The target is an alpha/beta fold hydrolase from Actinomycetes.

Target sequence: MTTYLADAAEDLTADGPSATFTYRRIGPRGGIPLVLLNRVRGTLDWWDPELLDRLAAAHDVIVFDNVGTGYTAGTPHDSVEGLADGTVEFIEALGLPQVDLLGWTLGGTVAQRIARTRPDLVRKLVVAA

Starting binder: MRIEFLYEGRIYAIDLKDEVTIEVPDKEILISSSNAIEILMSMTEEELEALAKQENVKEIDDN

A model of the two together, with the target as the first chain:
């Protein structure tokens, strides 16, 4: 019973034009999903599972491996622009018309770029530096 | 800890060095490095507006 929902969640996949993304999704459905953007080279299991479970108490939480990280195959992006493009590809592969973003360090910079270049895609943004 | 949030197309930043009590309409909200993410993710647009107006919250101009 000490197992976090985040640690017990199934690894899922979403097929995008350039990659098949690995992700996990926990929490209540029906609202705008919350997508977490990792620090440099972070994988979906690098998030603190206690944090994820607390967010999932009220939010539809999504963590994923961007192109070339974790279990998502491909050549990793080496720019904020590339990471943002990969993130948008993932969001669109899930068919999500709008999301909230939480960005951690580099993921915060990526989230800000998405909010600037795709403002209709991003409802809420929080950056933890 | 530095935390940032979006309000009306603008990005604002808070430096959380210690626990900070931030006054918003109808209540006081205690924000610390341990709860800031959860608090901000649950704030209403009205609460985010009030937060953006606090003295220790600054808009980031580099867009």
């Amino acid at each position: 019973m000490t197992t976090y929902l985040a640690d017990a969640a199934e690894d899922l996949t979403a097929d995008g034009p350039s990659a098949t993304f690995t992700y996990r999704r926990i929490g209540p459905r029906g609202g705008i999903p919350l997508v977490l953007l990792n620090r440099v080279r972070g994988t979906l299991d690098w998030w603190d599972p206690e944090l994820l479970d607390r967010l999932a108490a009220a939010h539809d939480v999504i963590v994923f491996d961007n192109v070339g990280t974790g279990y998502t195959a491909g050549t990793p992006h080496d720019s904020v622009e590339g990471l943002a493009d990969g993130t948008v590809e993932f969001i669109e592969a899930l068919g999500l018309p709008q999301v909230d973003l939480l960005g951690w360090t580099l993921g915060g910079t990526v989230a800000q770029r998405i909010a600037r270049t795709r403002p209709d895609l991003v409802r809420k943004l929080v950056v933890a530096a | 800890m530095r935390i940032e949030f979006l309000y009306e197309g603008r990005i604002y930043a808070i430096d959380l060095k210690d626990e900070v009590t931030i006054e918003v309409p109808d209540k006081e909200i205690l924000i610390s490095s341990s709860n800031a993410i959860e608090i901000l993710m649950s704030m209403t647009e009205e609460e985010l507006e009030a937060l953006a107006k606090q003295e220790n919250v600054k808009e980031i101009d580099d867009n």

Every structure and every verdict on binding here comes from computation, not measurement.

Do M1I, R2Q, L6M and I37V make a better or a worse binder? Binder M1 grazes target A128, R2 and L6 form backbone hydrogen bonds with target A129 and L125, and I37 rests against target L51, L102 and A128. Neither: predicted binding stays comparable. M6 keeps its backbone bond, but I1 loses contact, Q2 loses its bond and V37 reaches only L102. These losses seem tolerable, and the starting design remains the running best.

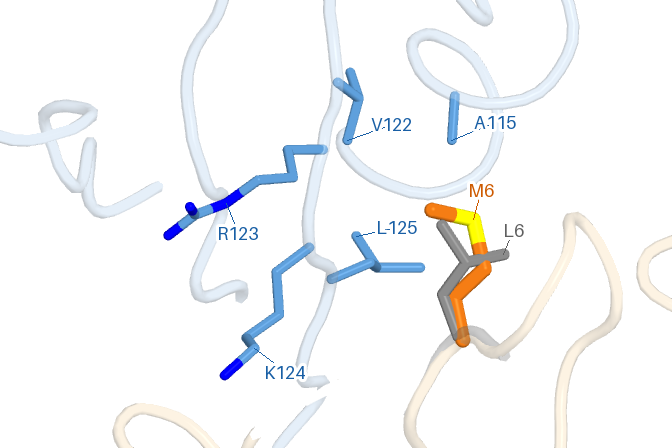
L6M near target K124 and L125, with the old side chain gray, the new one orange and target residues blue. The close-ups each come from a single predicted structure, whose polar contacts are dashed; some don't hold up in repeat predictions, and the text doesn't count them.

Is a variant with R2I, E4R, F5H and M41S predicted to gain or lose affinity? Binder R2 pairs with target A129, E4 hydrogen-bonds to target Q112 and the backbone of V127, and F5 brushes target L125. M41 nestles among target L34, D100, K124 and V126. The variant is predicted to lose a great deal, and no reliable pose emerges. Serine may leave methionine's niche empty, though the other edits could also be responsible.

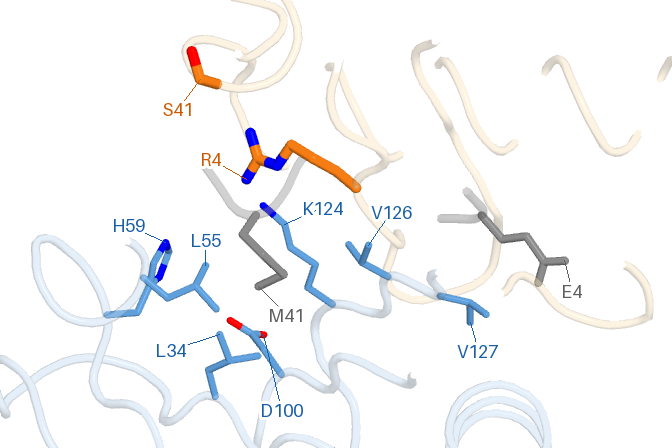
M41S and E4R, overlaid on the earlier pose, near target L34, V126 and V127.

Is a variant with F5Q and M43L expected to bind more tightly than the running best? Binder F5 only skims target L125, while M43 makes a backbone hydrogen bond to target K124. No, it is predicted to bind far less tightly, and its placement is uncertain. Such light contacts do not explain the drop; perhaps one of these side chains supports the binder's own fold.

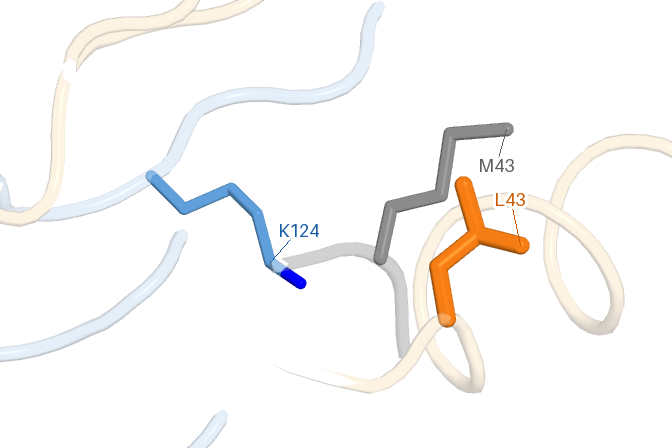
M43L beside target K124.

Do R2V and E38D give better computed affinity? Binder R2 lies against target A129, and E38 leans on target R54 and forms a salt bridge with it. No, predicted affinity is about equal. V2 keeps the backbone bond to A129, and the shorter D38 keeps the salt bridge. Those links may matter more than the packing that both positions give up.

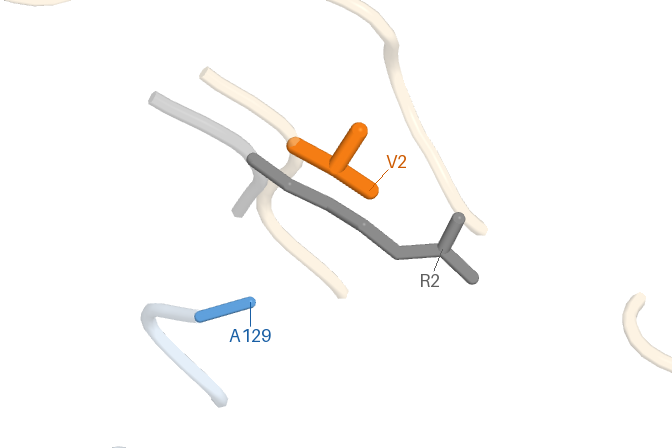
R2V beside target A129.

Would R2Q with I3V improve or weaken the binder? Binder R2 pairs with target A129, and I3 sits against target V126. Neither, as modelled binding holds steady. Q2 retains the backbone bond, while V3 only grazes target V127. Strands pair through their backbones, which probably explains the freedom in these side chains.

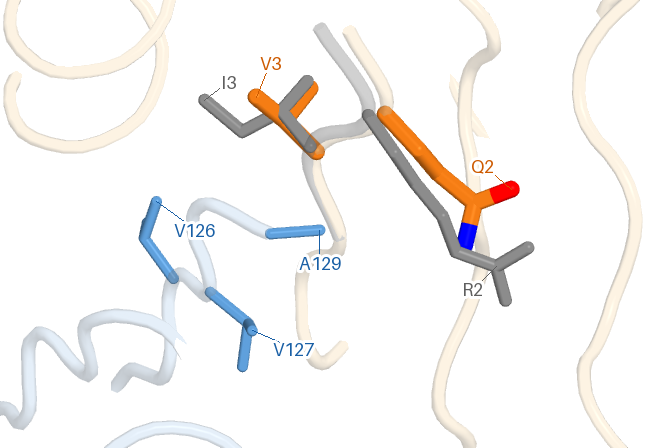
R2Q and I3V near target V126, V127 and A129.

Should M43W with N63H gain or lose predicted affinity? Binder M43 bonds through its backbone to target K124, and N63 has no lasting contact. The variant is expected to lose affinity. W43 keeps the bond and H63 remains free, while binder I3 shifts from target V126 to A128 and M41 gains target L55. These changes offer no clear cause.

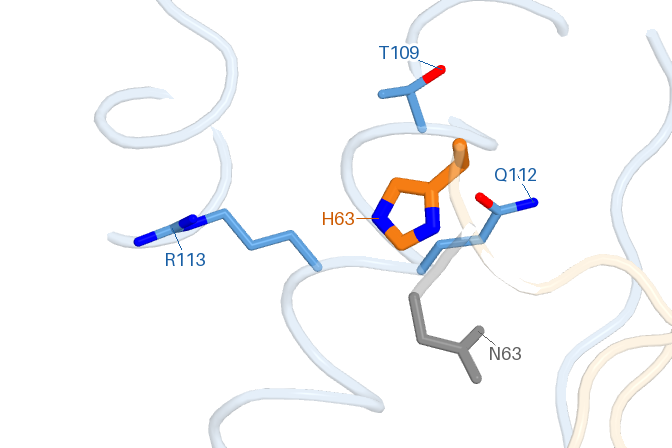
N63H near target T109, Q112 and R113, with the old binder overlaid on the new pose.

Is the R2Y and N63P variant modelled to bind more tightly? Binder R2 rests on target A129, and N63 stays clear of the target. No, just as tightly, by prediction. Y2 preserves both the packing and the backbone bond at A129, and P63 merely brushes target R116. Arginine's charge appears dispensable here.

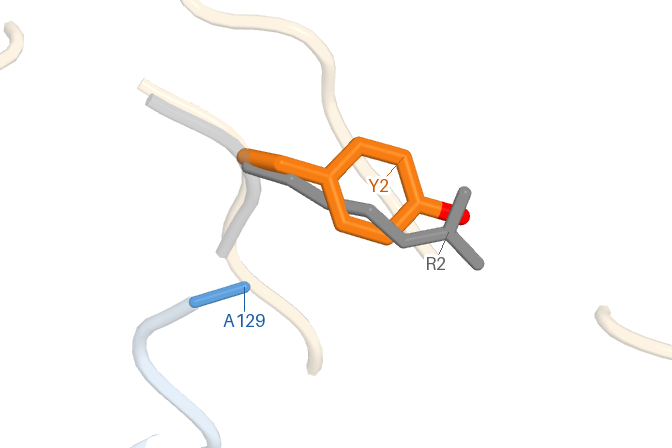
R2Y beside target A129.

Is computed affinity better with S42N and D62H? Binder S42 lightly touches target H59 and K124, and D62 grazes target R116. Yes, predicted affinity is better, and this variant becomes the running best. N42 hydrogen-bonds to target H59, binder M41 gains target L55 and H59, and H62 skims target Q112. Asparagine's longer reach plausibly secures the helix, although the two edits are not tried separately.

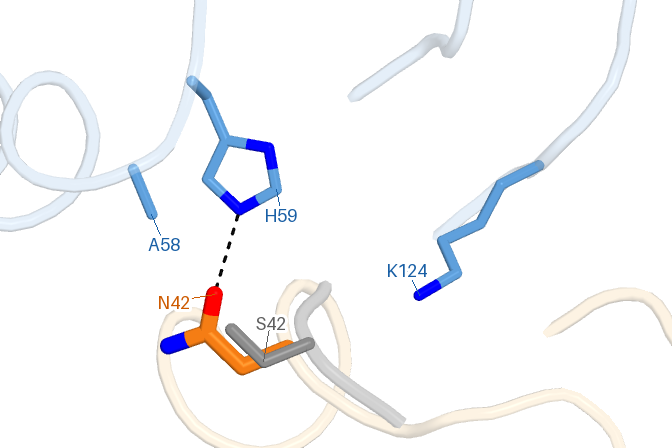
S42N near target A58, H59 and K124.

Do L40F and M41W make a better or a worse binder? Both old residues form backbone bonds to target K124 and touch target V126, with M41 also contacting target L34, L55, H59 and D100. A much worse binder is predicted, with no dependable pose. Two rigid aromatic side chains may crowd a site that suits slimmer, more flexible ones.

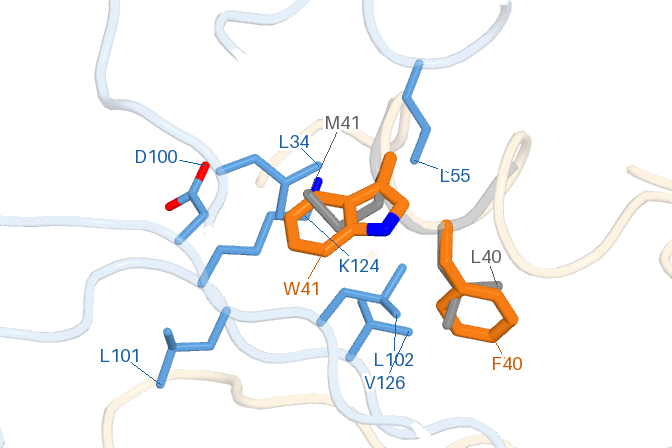
M41W and L40F near target L34, L55, K124 and V126.

Are M41F and N56P likely to raise or lower predicted affinity? Binder M41 occupies the niche around target L34, L55 and V126, whereas N56 makes no regular contact. They are predicted to lower it sharply, leaving the binding mode unresolved. The ring may fit poorly, or proline may distort the binder's loop.

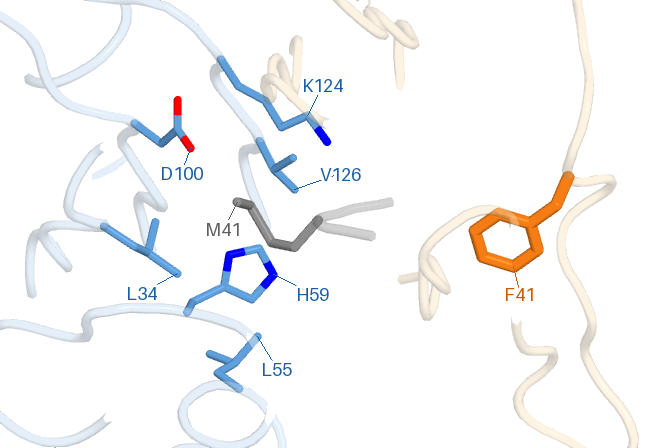
M41F, overlaid on the earlier pose, near target L34, L55 and V126.

Is M41F expected to bind more tightly when paired with H62D? Binder M41 reaches target L55 and H59 from its niche, and H62 brushes target Q112. No, less tightly in the model. F41 trades L55 and H59 for target L101 and L102. Binder I37 loses target L51 and A128, and L40 loses its bond to target K124. The ring seems to unsettle the helix, and a new salt bridge from D62 to target R116 is not enough to compensate.

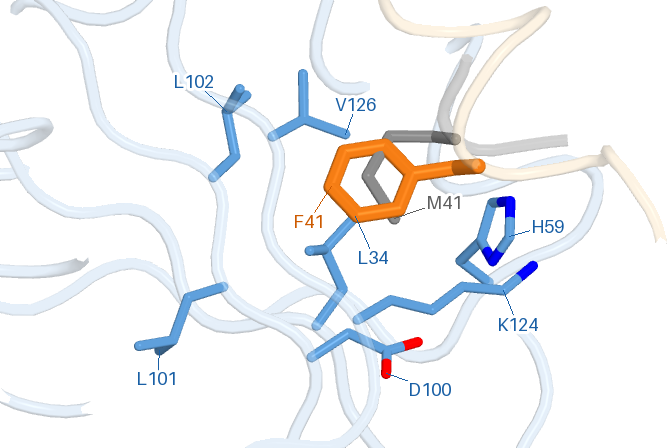
M41F near target L34, L101, L102 and V126.

Do M1L, E4M, M41D and H62Q give better modelled affinity? Binder M1 lies on target A128, E4 bonds to target Q112 and V127, M41 fills its niche, and H62 skims Q112. No, predicted affinity is far poorer, and no trustworthy pose is found. Aspartate would put a negative charge among hydrophobic residues and near target D100, a plausible but unisolated cause.

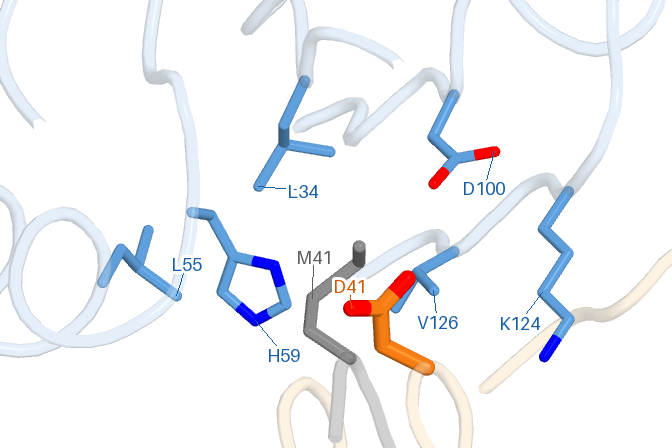
M41D near target L34, L55, D100 and V126.

Would I3V, D26G, S32T and D61P leave the binder better or worse? Binder I3 contacts target V126, while the other three sit in loops without persistent target contact. Better, the prediction says, and all four carry into the new running best. V3 only grazes target V127, and the loop residues still make no contact, so the interface does not explain the gain. I3V with R2Q was neutral, which hints at an effect of the loop edits on the binder's shape.

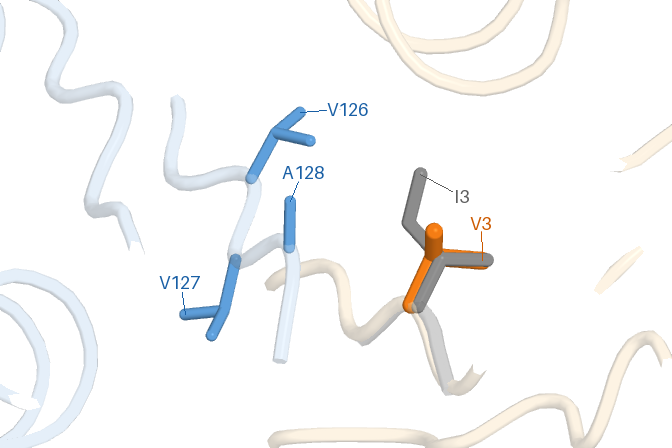
I3V near target V126, V127 and A128.

Is the F5D and H62Y variant expected to gain or lose affinity? Binder F5 brushes target L125, and H62 now lies against target R116. It is expected to lose heavily, with no credible pose. Aspartate is a poor strand former and might disturb the pairing strand, but H62Y may contribute too.

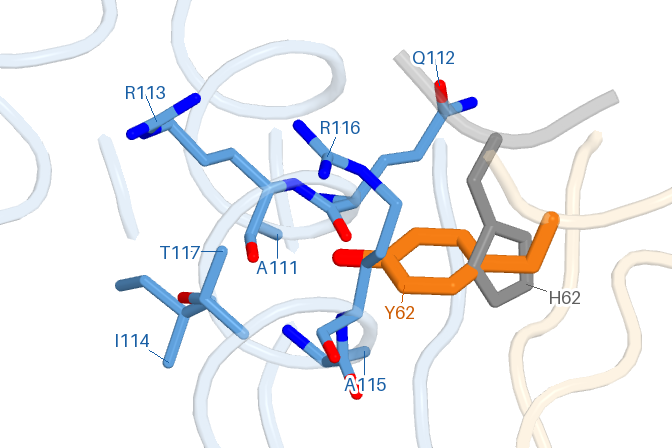
H62Y, overlaid on the earlier pose, near target Q112 and R116.

Is a variant with P25K and L30V computed to bind more tightly? Neither binder P25, in a loop, nor L30, in a strand, has a stable target contact. Yes, it is predicted to bind more tightly, and it becomes the running best. The new residues also stay off the target, so contacts give no explanation. Valine favors strands and replacing proline frees the backbone, either of which might help the fold.

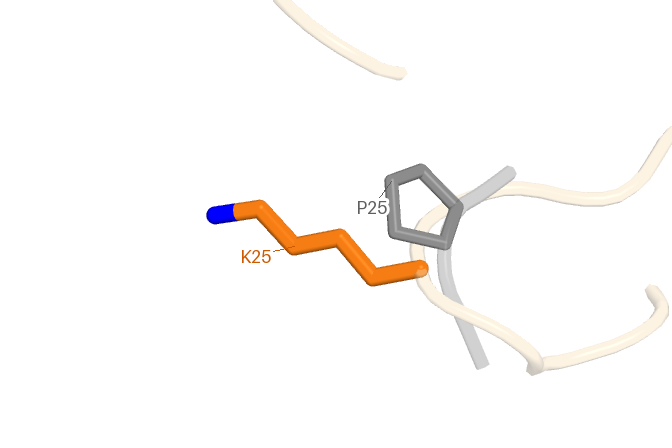
P25K, with no target residue close enough to be drawn.

Do M41F and P61D improve predicted affinity? Binder M41 sits among target L34, L55, H59, K124 and V126, and P61 has no regular target contact. No, computed affinity is far poorer, and the pose is in doubt. Phenylalanine at 41 has now fared badly with three different partner edits, making it the likelier cause, though undoing D61P may add to the loss.

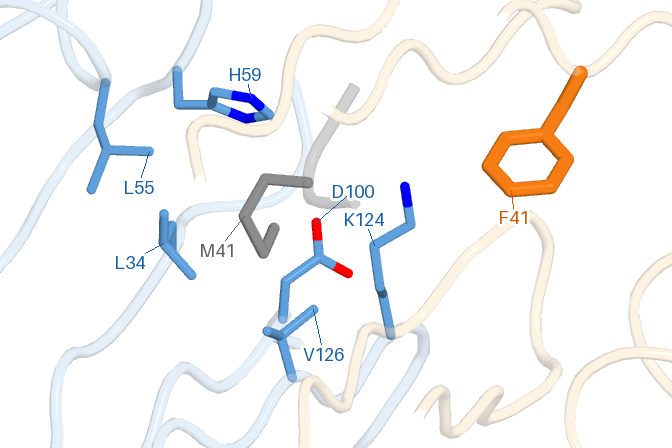
M41F, overlaid on the earlier pose, near target L34, L55, H59 and V126.

Do E4R, I37M, E38G and N42S yield a better or a worse binder? Binder E4 bonds to target Q112 and V127, I37 contacts target L51, L102 and A128, E38 pairs with target R54, and N42 bonds to target H59. The binder is predicted to be far worse and cannot be placed reliably. Glycine cannot form the salt bridge and tends to loosen helices, while serine probably falls short of H59. No single edit can be blamed.

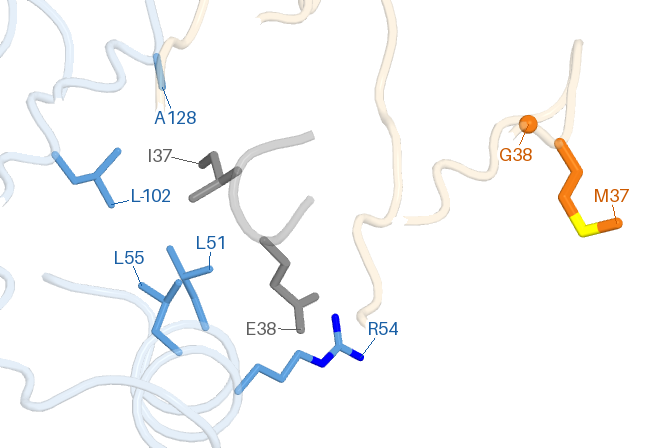
I37M and E38G, overlaid on the earlier pose, near target L51, R54 and L102.

Should F5W with L40E gain or lose modelled affinity? Binder F5 skims target L125, while L40 rests on target V126 and bonds through its backbone to target K124. A large loss is expected, with no settled pose. Glutamate would suit the nonpolar V126 poorly. Every variant that replaces F5 has also suffered, so even another aromatic residue may not substitute for it.

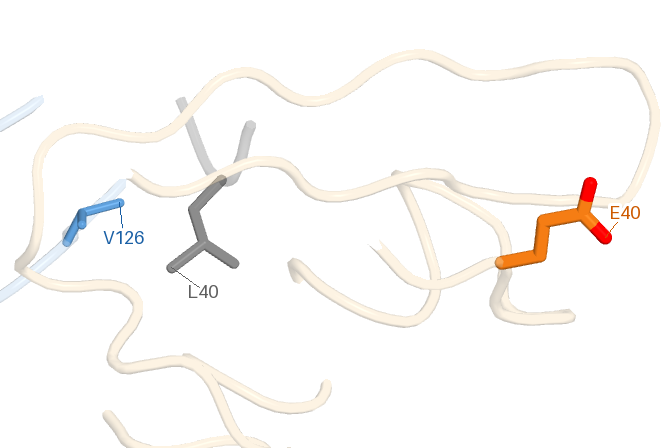
L40E, overlaid on the earlier pose, beside target V126.

Is the E4H and L40F variant expected to bind more tightly? Binder E4 hydrogen-bonds to target Q112 and V127, and L40 engages target K124 and V126. No, far less tightly, according to the prediction. H4 keeps the backbone bond to V127 but touches Q112 without a hydrogen bond. F40 retains leucine's contacts, and binder R2 stops packing against target A129. The missing Q112 bond may matter, but these modest changes do not fully explain so large a drop.

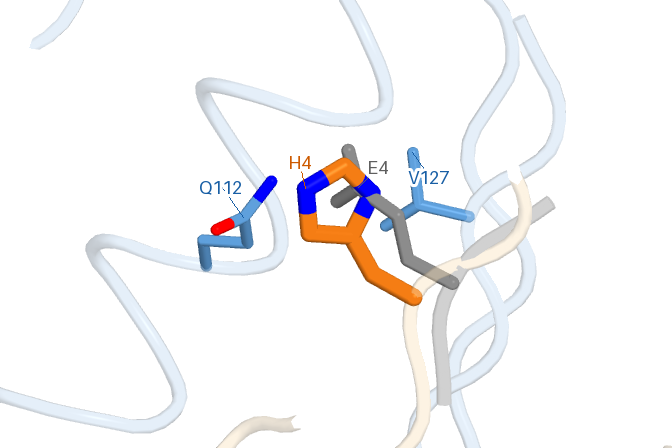
E4H near target Q112 and V127.

The best design overall carries I3V, P25K, D26G, L30V, S32T, S42N, D61P and D62H. It is predicted to bind far better than the starting design, with a confidently modelled interface.

Final sequence: MRVEFLYEGRIYAIDLKDEVTIEVKGKEIVITSSNAIEILMNMTEEELEALAKQENVKEIPHN

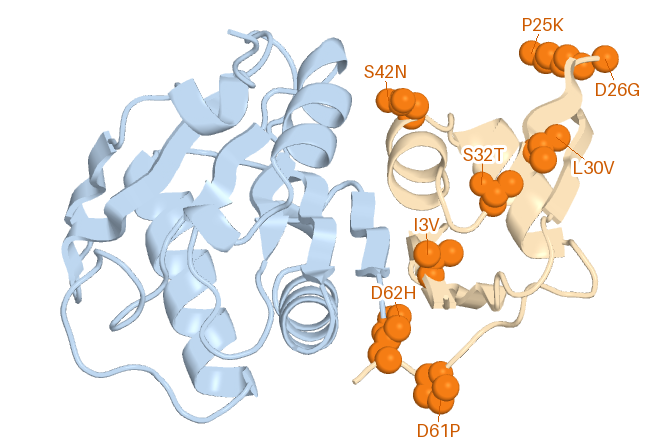
The final complex, with the target pale blue, the binder pale orange and side chains that differ from the start as orange spheres.

The predictions favor a binder that pairs a strand with the target and lays a helix alongside. Binder positions 2, 4 and 6 make backbone bonds to target A129, V127 and L125. Position 2 accepts varied side chains, and position 6 tolerates methionine. Glutamate at 4, bonded to target Q112, and phenylalanine at 5 look worth keeping, although neither was changed alone. Binder I11 also rests against Q112.

On the helix, the predictions favor isoleucine or valine at 37 against target L102, an acidic residue at 38 for target R54, leucine at 40 against target V126, and asparagine at 42 for target H59. Position 41 appears to need methionine's flexible, hydrophobic chain among target L34, L55 and V126. The backbones of 40, 41 and 43 hold target K124.

They disfavor aromatic or acidic residues at 40 and 41, serine at 41, and replacement of M43, all judged from combined edits. Positions away from the interface also deserve attention, since changes there can improve predicted binding without touching the target.